# A nanobody against a HicA toxin, mutant by mutant

Our target is a bacterial HicA family toxin from a type II toxin-antitoxin system.

Target sequence: MKSYTPKEIVEILIAHGFEPARIKGSHHVYVNRATGKRTVVPMHNKDLKKGTLHGILKQAGIDLKD

Starting nanobody, numbered sequentially along the chain: EVQLVESGGGLVQAGGSLRLSCAASGFTDSRDPMGWYRQAPGKQRVVVASIASNGGTYYPDSVKGRFTISRDNAKNTVYLQMNSLKPEDTAVYYCAKYTWRGDIAILHWGQGTQVTVSS

A model of the two together, with the target as the first chain:
Amino acid sequence: MKSYTPKEIVEILIAHGFEPARIKGSHHVYVNRATGKRTVVPMHNKDLKKGTLHGILKQAGIDLKD
Amino acid sequence: EVQLVESGGGLVQAGGSLRLSCAASGFTDSRDPMGWYRQAPGKQRVVVASIASNGGTYYPDSVKGRFTISRDNAKNTVYLQMNSLKPEDTAVYYCAKYTWRGDIAILHWGQGTQVTVSS
């Protein structure tokens, strides 16, 4: 299973039309204005844990094809 | 500061083609993610094509197969080839570029270029 850094996930969100919205400490909120979906990315320098990655993508409605 | 200048918009009949260009200047990396968005009157601005740092591309279903984003890193320029245009593609098209300031993604926009598709 591929691991992703927070910045790599942000680039995926941006590619799918998400925009930066609110920042609360290390937690950055991204919203897609067209779909109304939102997700939160914990910004640190480590790869995201699998559960966190899954939660981010599920909230965003994004299905990564490997 | 990043500056983005779009060109290539205009009036075209349905079924026609247009090629948009976006030249980036200022303190910017030619590999930064870039994309094209559009906004029709009374609607939200939505992505229609994007290109990631690694060259990967994304298109929503509404334009997939008709629009192609490409990039010339030497010219710091991104292009949008729009084929088989439909009246519903009528919108102002914006170039966007994403840069990083620490952990904050900064979104830069161009001025927009009008694309009008007549039936």

Every structure and every effect on binding that I describe comes from computation, and none has been measured.

## S53N/Y58L/I104N

We begin with the starting nanobody as the current lead. In its CDR2, S53 hydrogen-bonds to target E11, and Y58 rests on target A15 and H16, all on one helix. In CDR3, I104 lies against target I23.

Following S53N/Y58L/I104N, the complex is predicted to be about equally stable, so we keep the starting design. N53 has no lasting partner, L58 meets only target H16, and N104 just grazes target I23 and H28. Target E11 loses binder P33 but gains a hydrogen bond from binder Y98, so gains and losses may cancel.

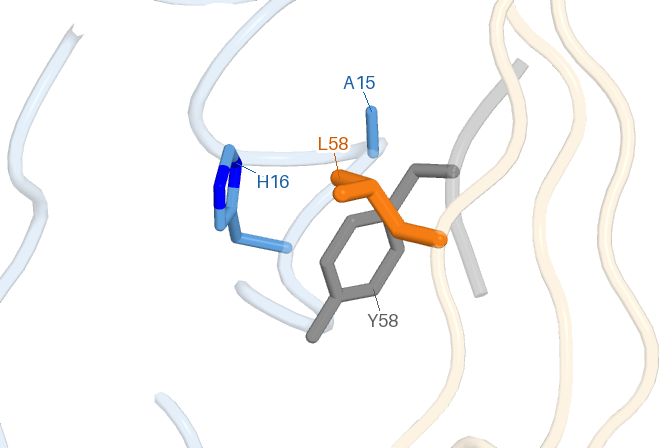
Y58L beside target A15 and H16, with the old side chain in gray, the new one in orange and the target's residues in blue. In every panel, a dashed line is a polar contact in that particular model; the discussion ignores those that don't recur across predictions.

## I104V

Now we trim one carbon from binder I104, which touches I23 on a target strand.

Note that I104V is expected to leave the complex essentially unchanged, and the current lead stays. Valine still reaches target I23, which suggests that either branched hydrophobic side chain is enough for this contact.

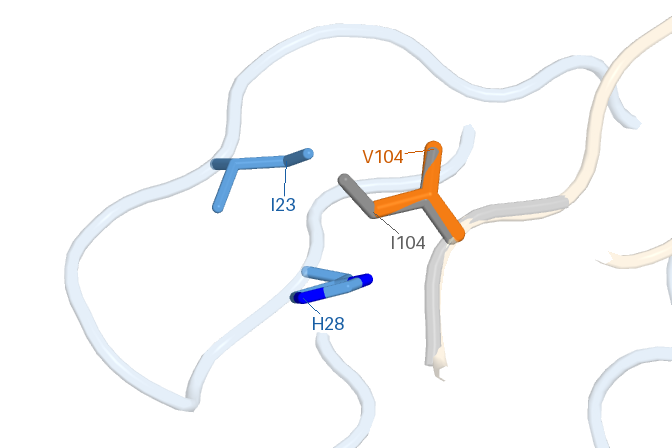
I104V with target I23 and H28.

## Y58L

Here we take the CDR2 replacement Y58L by itself. The tyrosine it removes sits against A15 and H16 of the target helix.

Were the binder to take on Y58L, the predicted result would be an improvement in binding, and this mutant becomes the current lead. Leucine touches the same target residues, so the contacts alone don't explain the gain. The comparison does hint that S53N and I104N, taken together, offset this benefit in the first mutant.

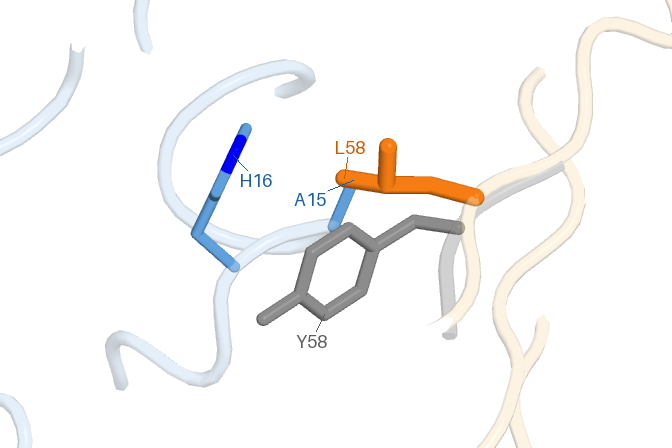
Y58L with target A15 and H16.

## P33Y/A52Q/W100Y

This mutant alters all three binder loops. P33 in CDR1 leans on target E11, A52 in CDR2 just brushes it, and W100 in CDR3 spans target K7, V10 and M43.

Placed in the current lead, P33Y/A52Q/W100Y shifts predicted binding very unfavorably, and we set it aside. The mutant cannot be placed reliably on the target, so I have no new contacts to describe. Losing the broad tryptophan ring could matter, as could crowding around target E11, but we cannot separate the two.

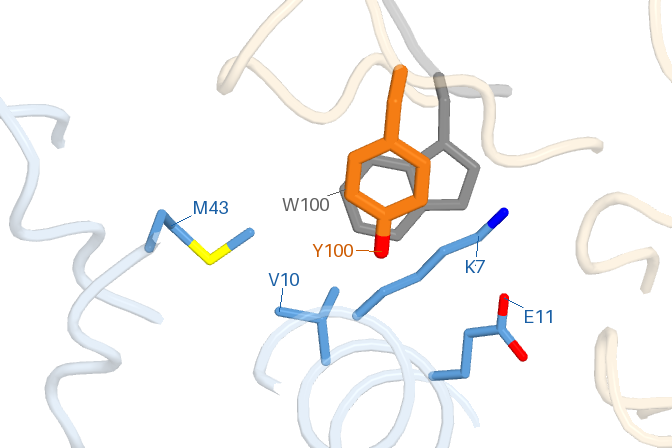
W100Y with target K7, V10, E11 and M43.

## D103T/L107H

Both replacements fall in CDR3. In the current lead, D103 forms a salt bridge with target K7, makes a backbone hydrogen bond to target H28 and touches target M43. Binder L107 covers target E19 and P20.

The D103T/L107H mutant's computed affinity probably sinks below that of the current lead, which we retain. T103 keeps the backbone bond and the packing but loses the salt bridge, while H107 has the same neighbors as the leucine. The cost may lie in the missing charge, the more polar side chain at 107, or both.

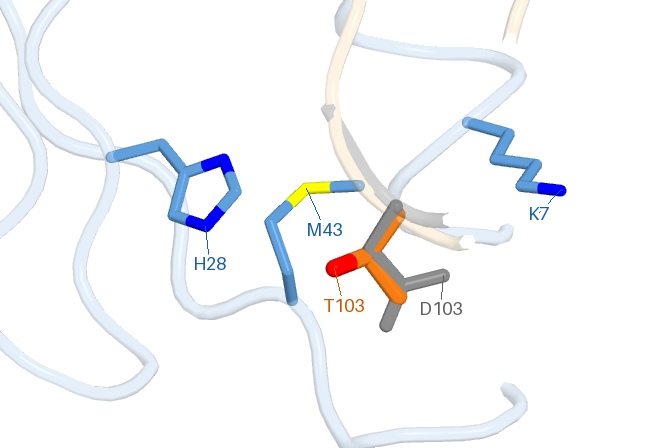
D103T with target K7, H28 and M43.

## A52L

Back in CDR2, the binder's small A52 makes only glancing contact with target E11.

Consider A52L, which in the prediction tends to leave binding alone and so is not carried forward. Leucine now lies properly against target E11. Perhaps a hydrophobic side chain earns little from covering a charged residue.

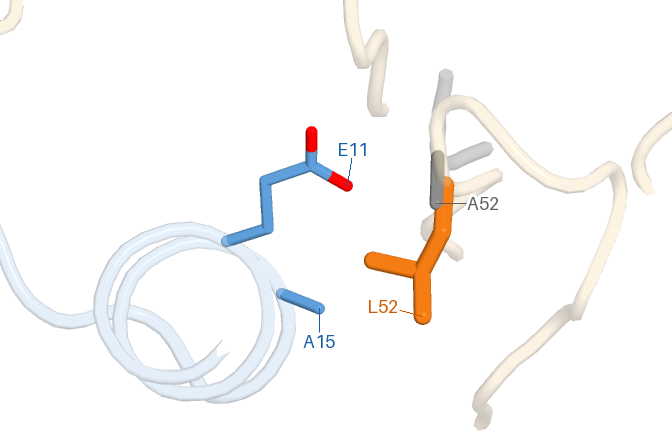
A52L with target E11 and A15.

## S50Y/L58G

Here one CDR2 side chain grows and another disappears. Binder S50 sits against target A15 and hydrogen-bonds to its backbone, while binder L58 covers target A15 and H16.

Following S50Y/L58G, the modelled complex is less stable, and the current lead stands. Y50 reaches target I14 and A15 without the hydrogen bond, and G58 makes no stable contact. Binder Q44 picks up target R33. Bulk close to the helix and lost packing at 58 are both plausible causes.

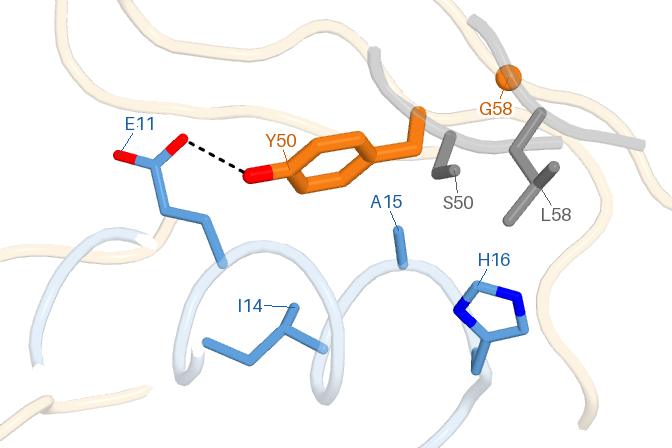
S50Y/L58G with target E11, I14, A15 and H16.

## P33T/S50K/A105S

Again each loop receives a replacement. Binder P33 touches target E11, binder S50 bonds to the backbone of target A15, and binder A105 skims target V10, P20 and Y30.

We expect P33T/S50K/A105S to weaken the complex, so it goes no further. Yet there are new contacts. T33 hydrogen-bonds to target E11, S105 meets target P20, and K50 pairs with target E19 while bonding to the backbone of target I14 and F18. Binder R31 and Y37 also gain polar partners.

Meanwhile, binder V47 leaves target G17, binder S53 lets go of target E11, and binder D103 loses its salt bridge to target K7. My reading is that the new interactions come at the expense of a better existing fit.

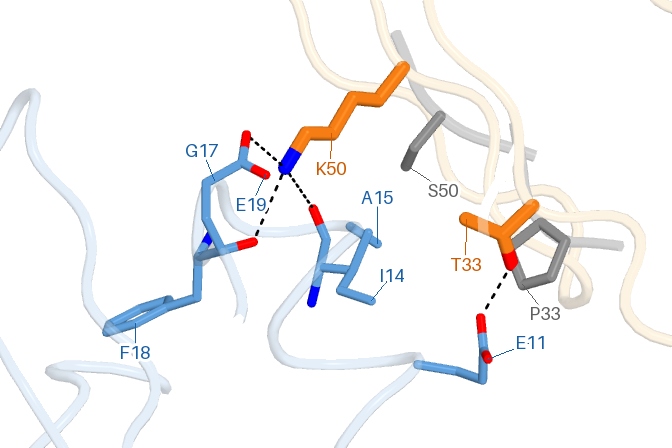
S50K and P33T with target E11, I14, A15, G17, F18 and E19.

## L58Y/Y98R/D103I

Binder L58 lies on target A15 and H16. In CDR3, Y98 touches target I14 and bonds to the backbone of target F18, and D103 engages target K7, H28 and M43.

Were the binder to take on L58Y/Y98R/D103I, we would predict no real change in binding, so the current lead remains. Y58 keeps the same partners, and R98 retains only target I14. I103 gives up the salt bridge but holds the backbone bond and presses against target H28 and M43. The charge at 103 thus seems dispensable in this combination, possibly because added packing compensates.

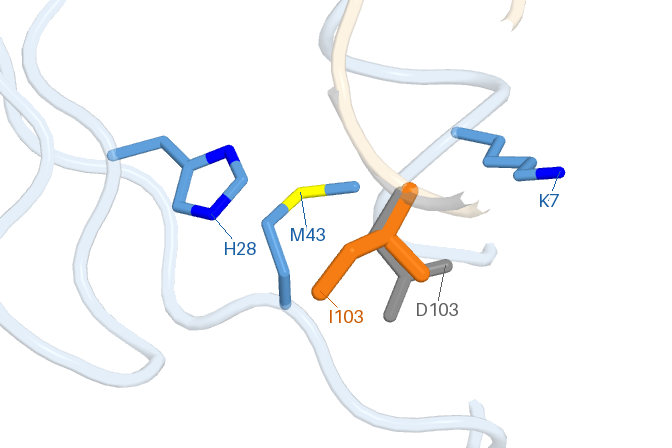
D103I with target K7, H28 and M43.

## S50G/A52L/Y98M

These binder positions all face the target helix. S50 bonds to the backbone of target A15, A52 grazes target E11, and Y98 rests on target I14 while bonding to the backbone of target F18.

Placed in the current lead, S50G/A52L/Y98M shifts predicted binding favorably, and we carry all three forward. G50 hardly meets target A15, L52 contacts target E11 and I12, and M98 stays on target I14. In the binder framework, Y37 now bonds to the backbone of target I14, and V47 reaches target H16.

Smaller or more flexible residues at 50 and 98 may let the helix settle against the framework. A52L alone was neutral, so the gain appears to need at least one of its companions.

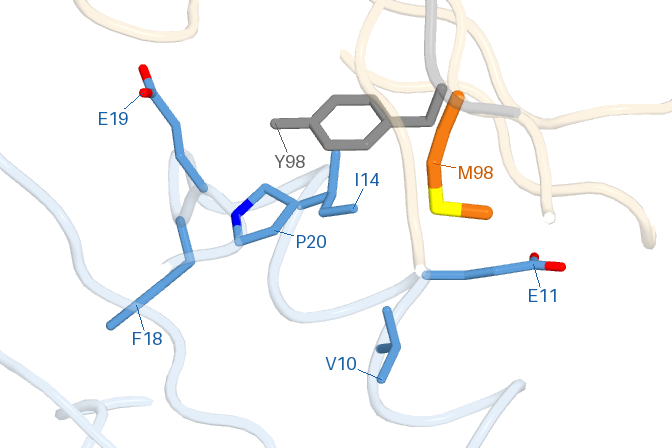
Y98M with target V10, E11, I14, F18, E19 and P20.

## G50Y/G102R

Two binder glycines now receive large side chains. G50 lightly touches target A15, and G102 in CDR3 makes a backbone hydrogen bond to target K7.

The predicted affinity of G50Y/G102R probably falls below the current lead's, so both glycines stay. R102 preserves the backbone bond, and Y50 lies on target I14 and A15. However, binder V47 loses target G17, and binder L107 loses target E19 and P20. The tyrosine may wedge the surfaces apart, though a positive charge near target K7 could also hurt.

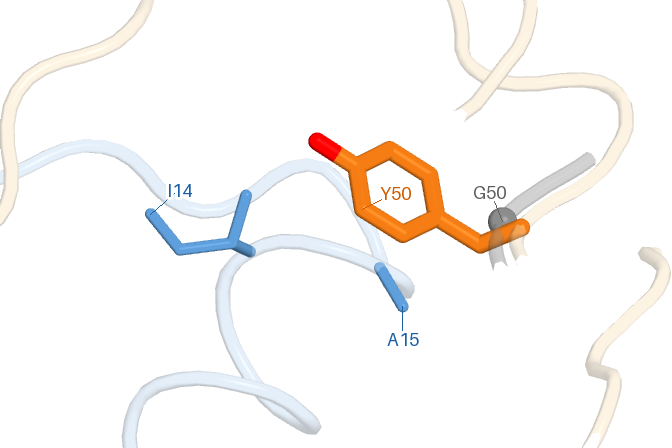
G50Y with target I14 and A15.

## L58Y

We return to binder position 58, where leucine covers target A15 and H16, and put the original tyrosine back.

Consider L58Y in this setting, where it tends to leave computed binding alone. We keep the leucine. Tyrosine has the same partners, binder L52 gains target A15, and binder V46 takes over from Q44 against target A34. Leucine's earlier advantage seems to depend on the surrounding residues.

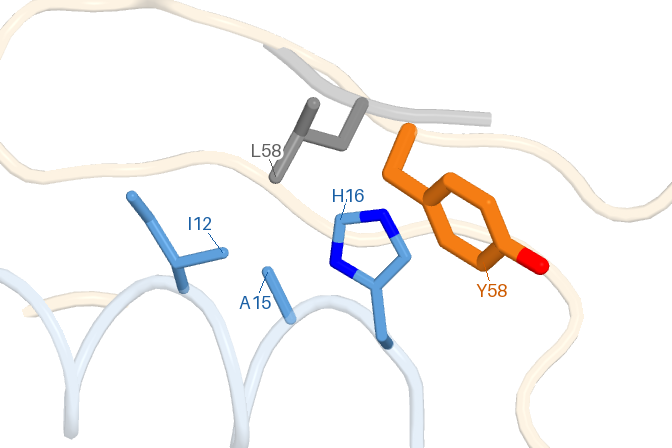
L58Y with target I12, A15 and H16.

## S53Y

In the current lead, S53 hydrogen-bonds to target E11 through both backbone and side chain.

Following S53Y, the modelled complex is about as stable as before, and the serine stays. Tyrosine loses those bonds and only brushes target E11. They may be worth little overall, as often happens when water can supply similar bonds.

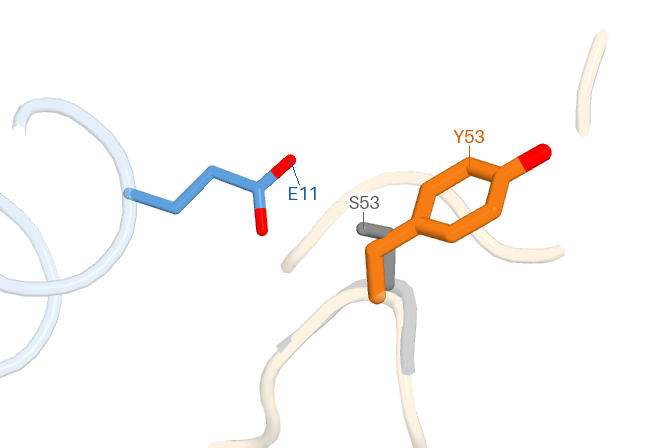
S53Y with target E11.

## P33L/L58Y

This mutant pairs a replacement in CDR1, where P33 touches target E11, with one in CDR2, where L58 meets target A15 and H16.

Note that P33L/L58Y is expected to leave the complex much as it is, so we adopt neither. L33 stretches across target E11, I14 and A15, and Y58 keeps the leucine's neighbors. Since L58Y alone is also neutral, the wider reach at 33 apparently adds little.

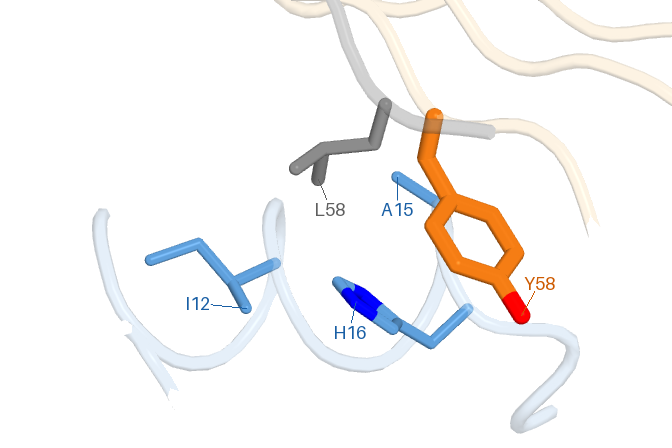
L58Y with target I12, A15 and H16.

## W100Y/D103A/L107I

Now we turn to CDR3 alone. Binder W100 spans target K7, V10 and M43, binder D103 engages target K7, H28 and M43, and binder L107 lies over target I14, E19 and P20.

Were the binder to take on W100Y/D103A/L107I, the result would be a large predicted loss of binding, and we keep the current lead. I107 preserves the leucine's contacts. Y100 still touches target K7 and V10 and bonds to the K7 backbone, but it misses target M43. A103 keeps only its backbone bond to target H28, and binder G102 loses its bond to target K7. The likely trouble is a looser hold around target K7 and M43, to which both 100 and 103 contribute.

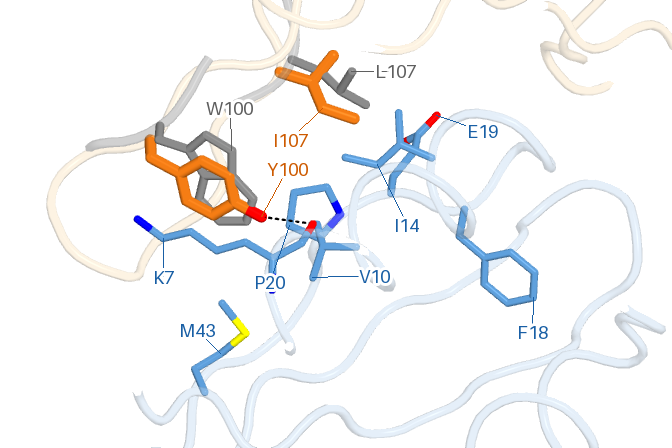
L107I and W100Y with target K7, V10, I14, F18, E19, P20 and M43.

## G50M

Here a single replacement puts a long, flexible side chain on binder G50, which scarcely touches target A15.

Placed in the current lead, G50M shifts modelled binding unfavorably, and we leave it behind. Methionine makes fuller contact with target A15, but binder V47 comes away from target H16. That suggests there is too little room here, so the side chain props the helix away from the framework.

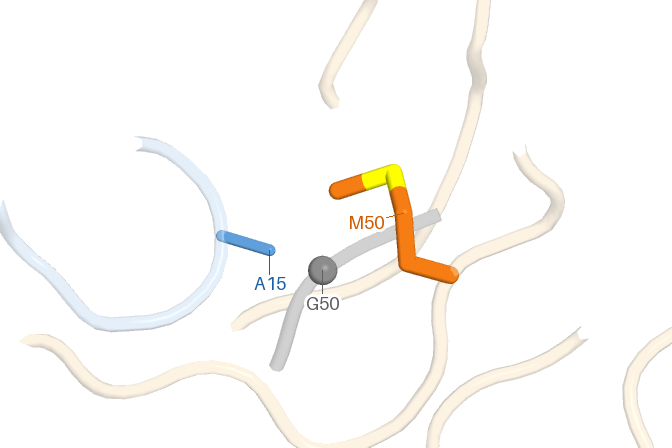
G50M with target A15.

## G50I

At the same binder glycine, just within reach of target A15, we now look at isoleucine, which is shorter than methionine and branched.

The G50I mutant's predicted affinity probably drops below the current lead's, so glycine remains. I50 rests on target A15, binder V47 again loses target H16, and binder Y37 loses its bond to the backbone of target I14. Crowding would explain this, and it also fits the methionine, tyrosine and lysine mutants at this position.

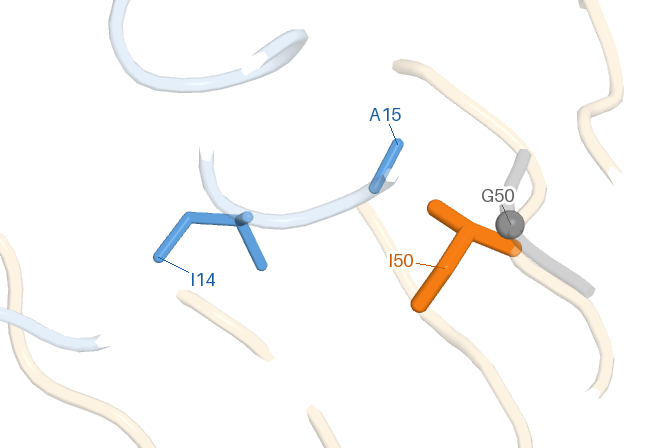
G50I with target I14 and A15.

## L52Y/W100F

Binder L52 contacts target E11 and I12, and binder W100 bridges target K7, V10 and M43.

Consider L52Y/W100F, which tends to worsen predicted binding sharply and is not kept. Y52 adds target A15 to its contacts, while F100 holds target K7 and V10 but falls short of target M43. Several framework contacts also rearrange. Every mutant lacking W100 fares far worse, which points to a need for its larger ring system, although none changes that residue alone.

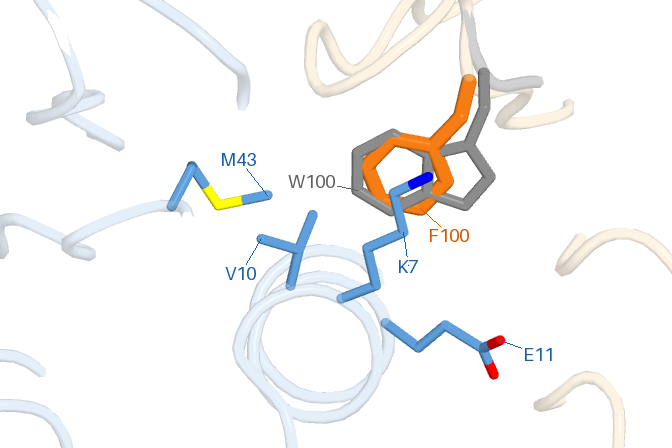
W100F with target K7, V10, E11 and M43.

## G50S/S53R

Both replacements are in CDR2, where G50 grazes target A15 and S53 hydrogen-bonds to target E11.

Following G50S/S53R, the complex is predicted to be more stable, and this mutant becomes the current lead. S50 regains its packing and hydrogen bond at target A15, and R53 forms a salt bridge with target E11. Binder L52 moves from target E11 to A15, while binder M98 now touches that glutamate and binder W100 hydrogen-bonds to it. Serine is presumably small enough to fit, and arginine complements the negative charge, but we cannot divide the credit between them.

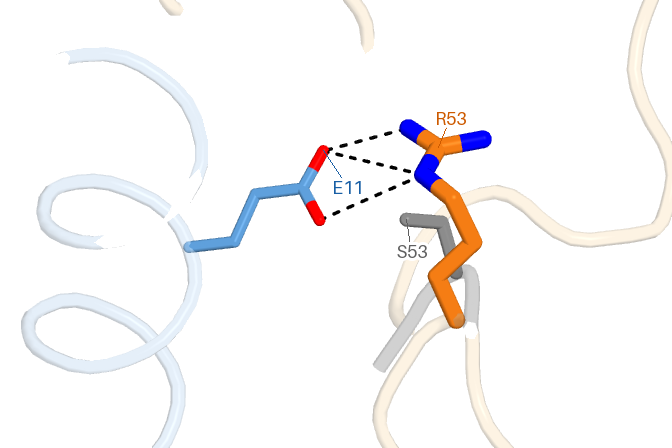
S53R with target E11.

## A52L/S53R/Y58L/Y98M

The best design in the series differs from the start by A52L/S53R/Y58L/Y98M, with position 50 back at serine. Its predicted binding is far better than that of the starting nanobody, and its interface is modelled with confidence.

Final sequence: EVQLVESGGGLVQAGGSLRLSCAASGFTDSRDPMGWYRQAPGKQRVVVASILRNGGTLYPDSVKGRFTISRDNAKNTVYLQMNSLKPEDTAVYYCAKMTWRGDIAILHWGQGTQVTVSS

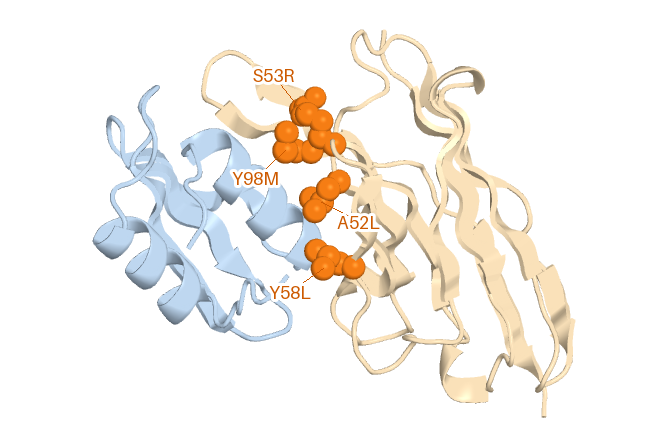
The whole final complex, with the target in pale blue, the binder in pale orange and the side chains of A52L/S53R/Y58L/Y98M as orange spheres.

So what does this target want from a binder? In CDR3, the predictions favor tryptophan at 100, reaching from target K7 and V10 across to M43, supported by backbone hydrogen bonds from binder 102 and 103. Aspartate at 103 adds a salt bridge to target K7, though isoleucine is tolerated in one combination. Hydrophobic residues suit the positions nearby, with isoleucine or valine at 104 and leucine at 107.

Along the target helix, the predictions favor a small residue at binder 50, either serine or glycine. The best combination places arginine at 53 opposite target E11, methionine at 98 on target I14, and leucines at 52 and 58 around target A15. Tyrosine at 58 does about as well in some settings.

They argue against bulky side chains at 50 and, with less direct evidence, against smaller rings at 100. They also discourage adding contacts at the expense of existing ones, since several mutants that gain a local interaction while losing framework contacts are predicted to bind less well.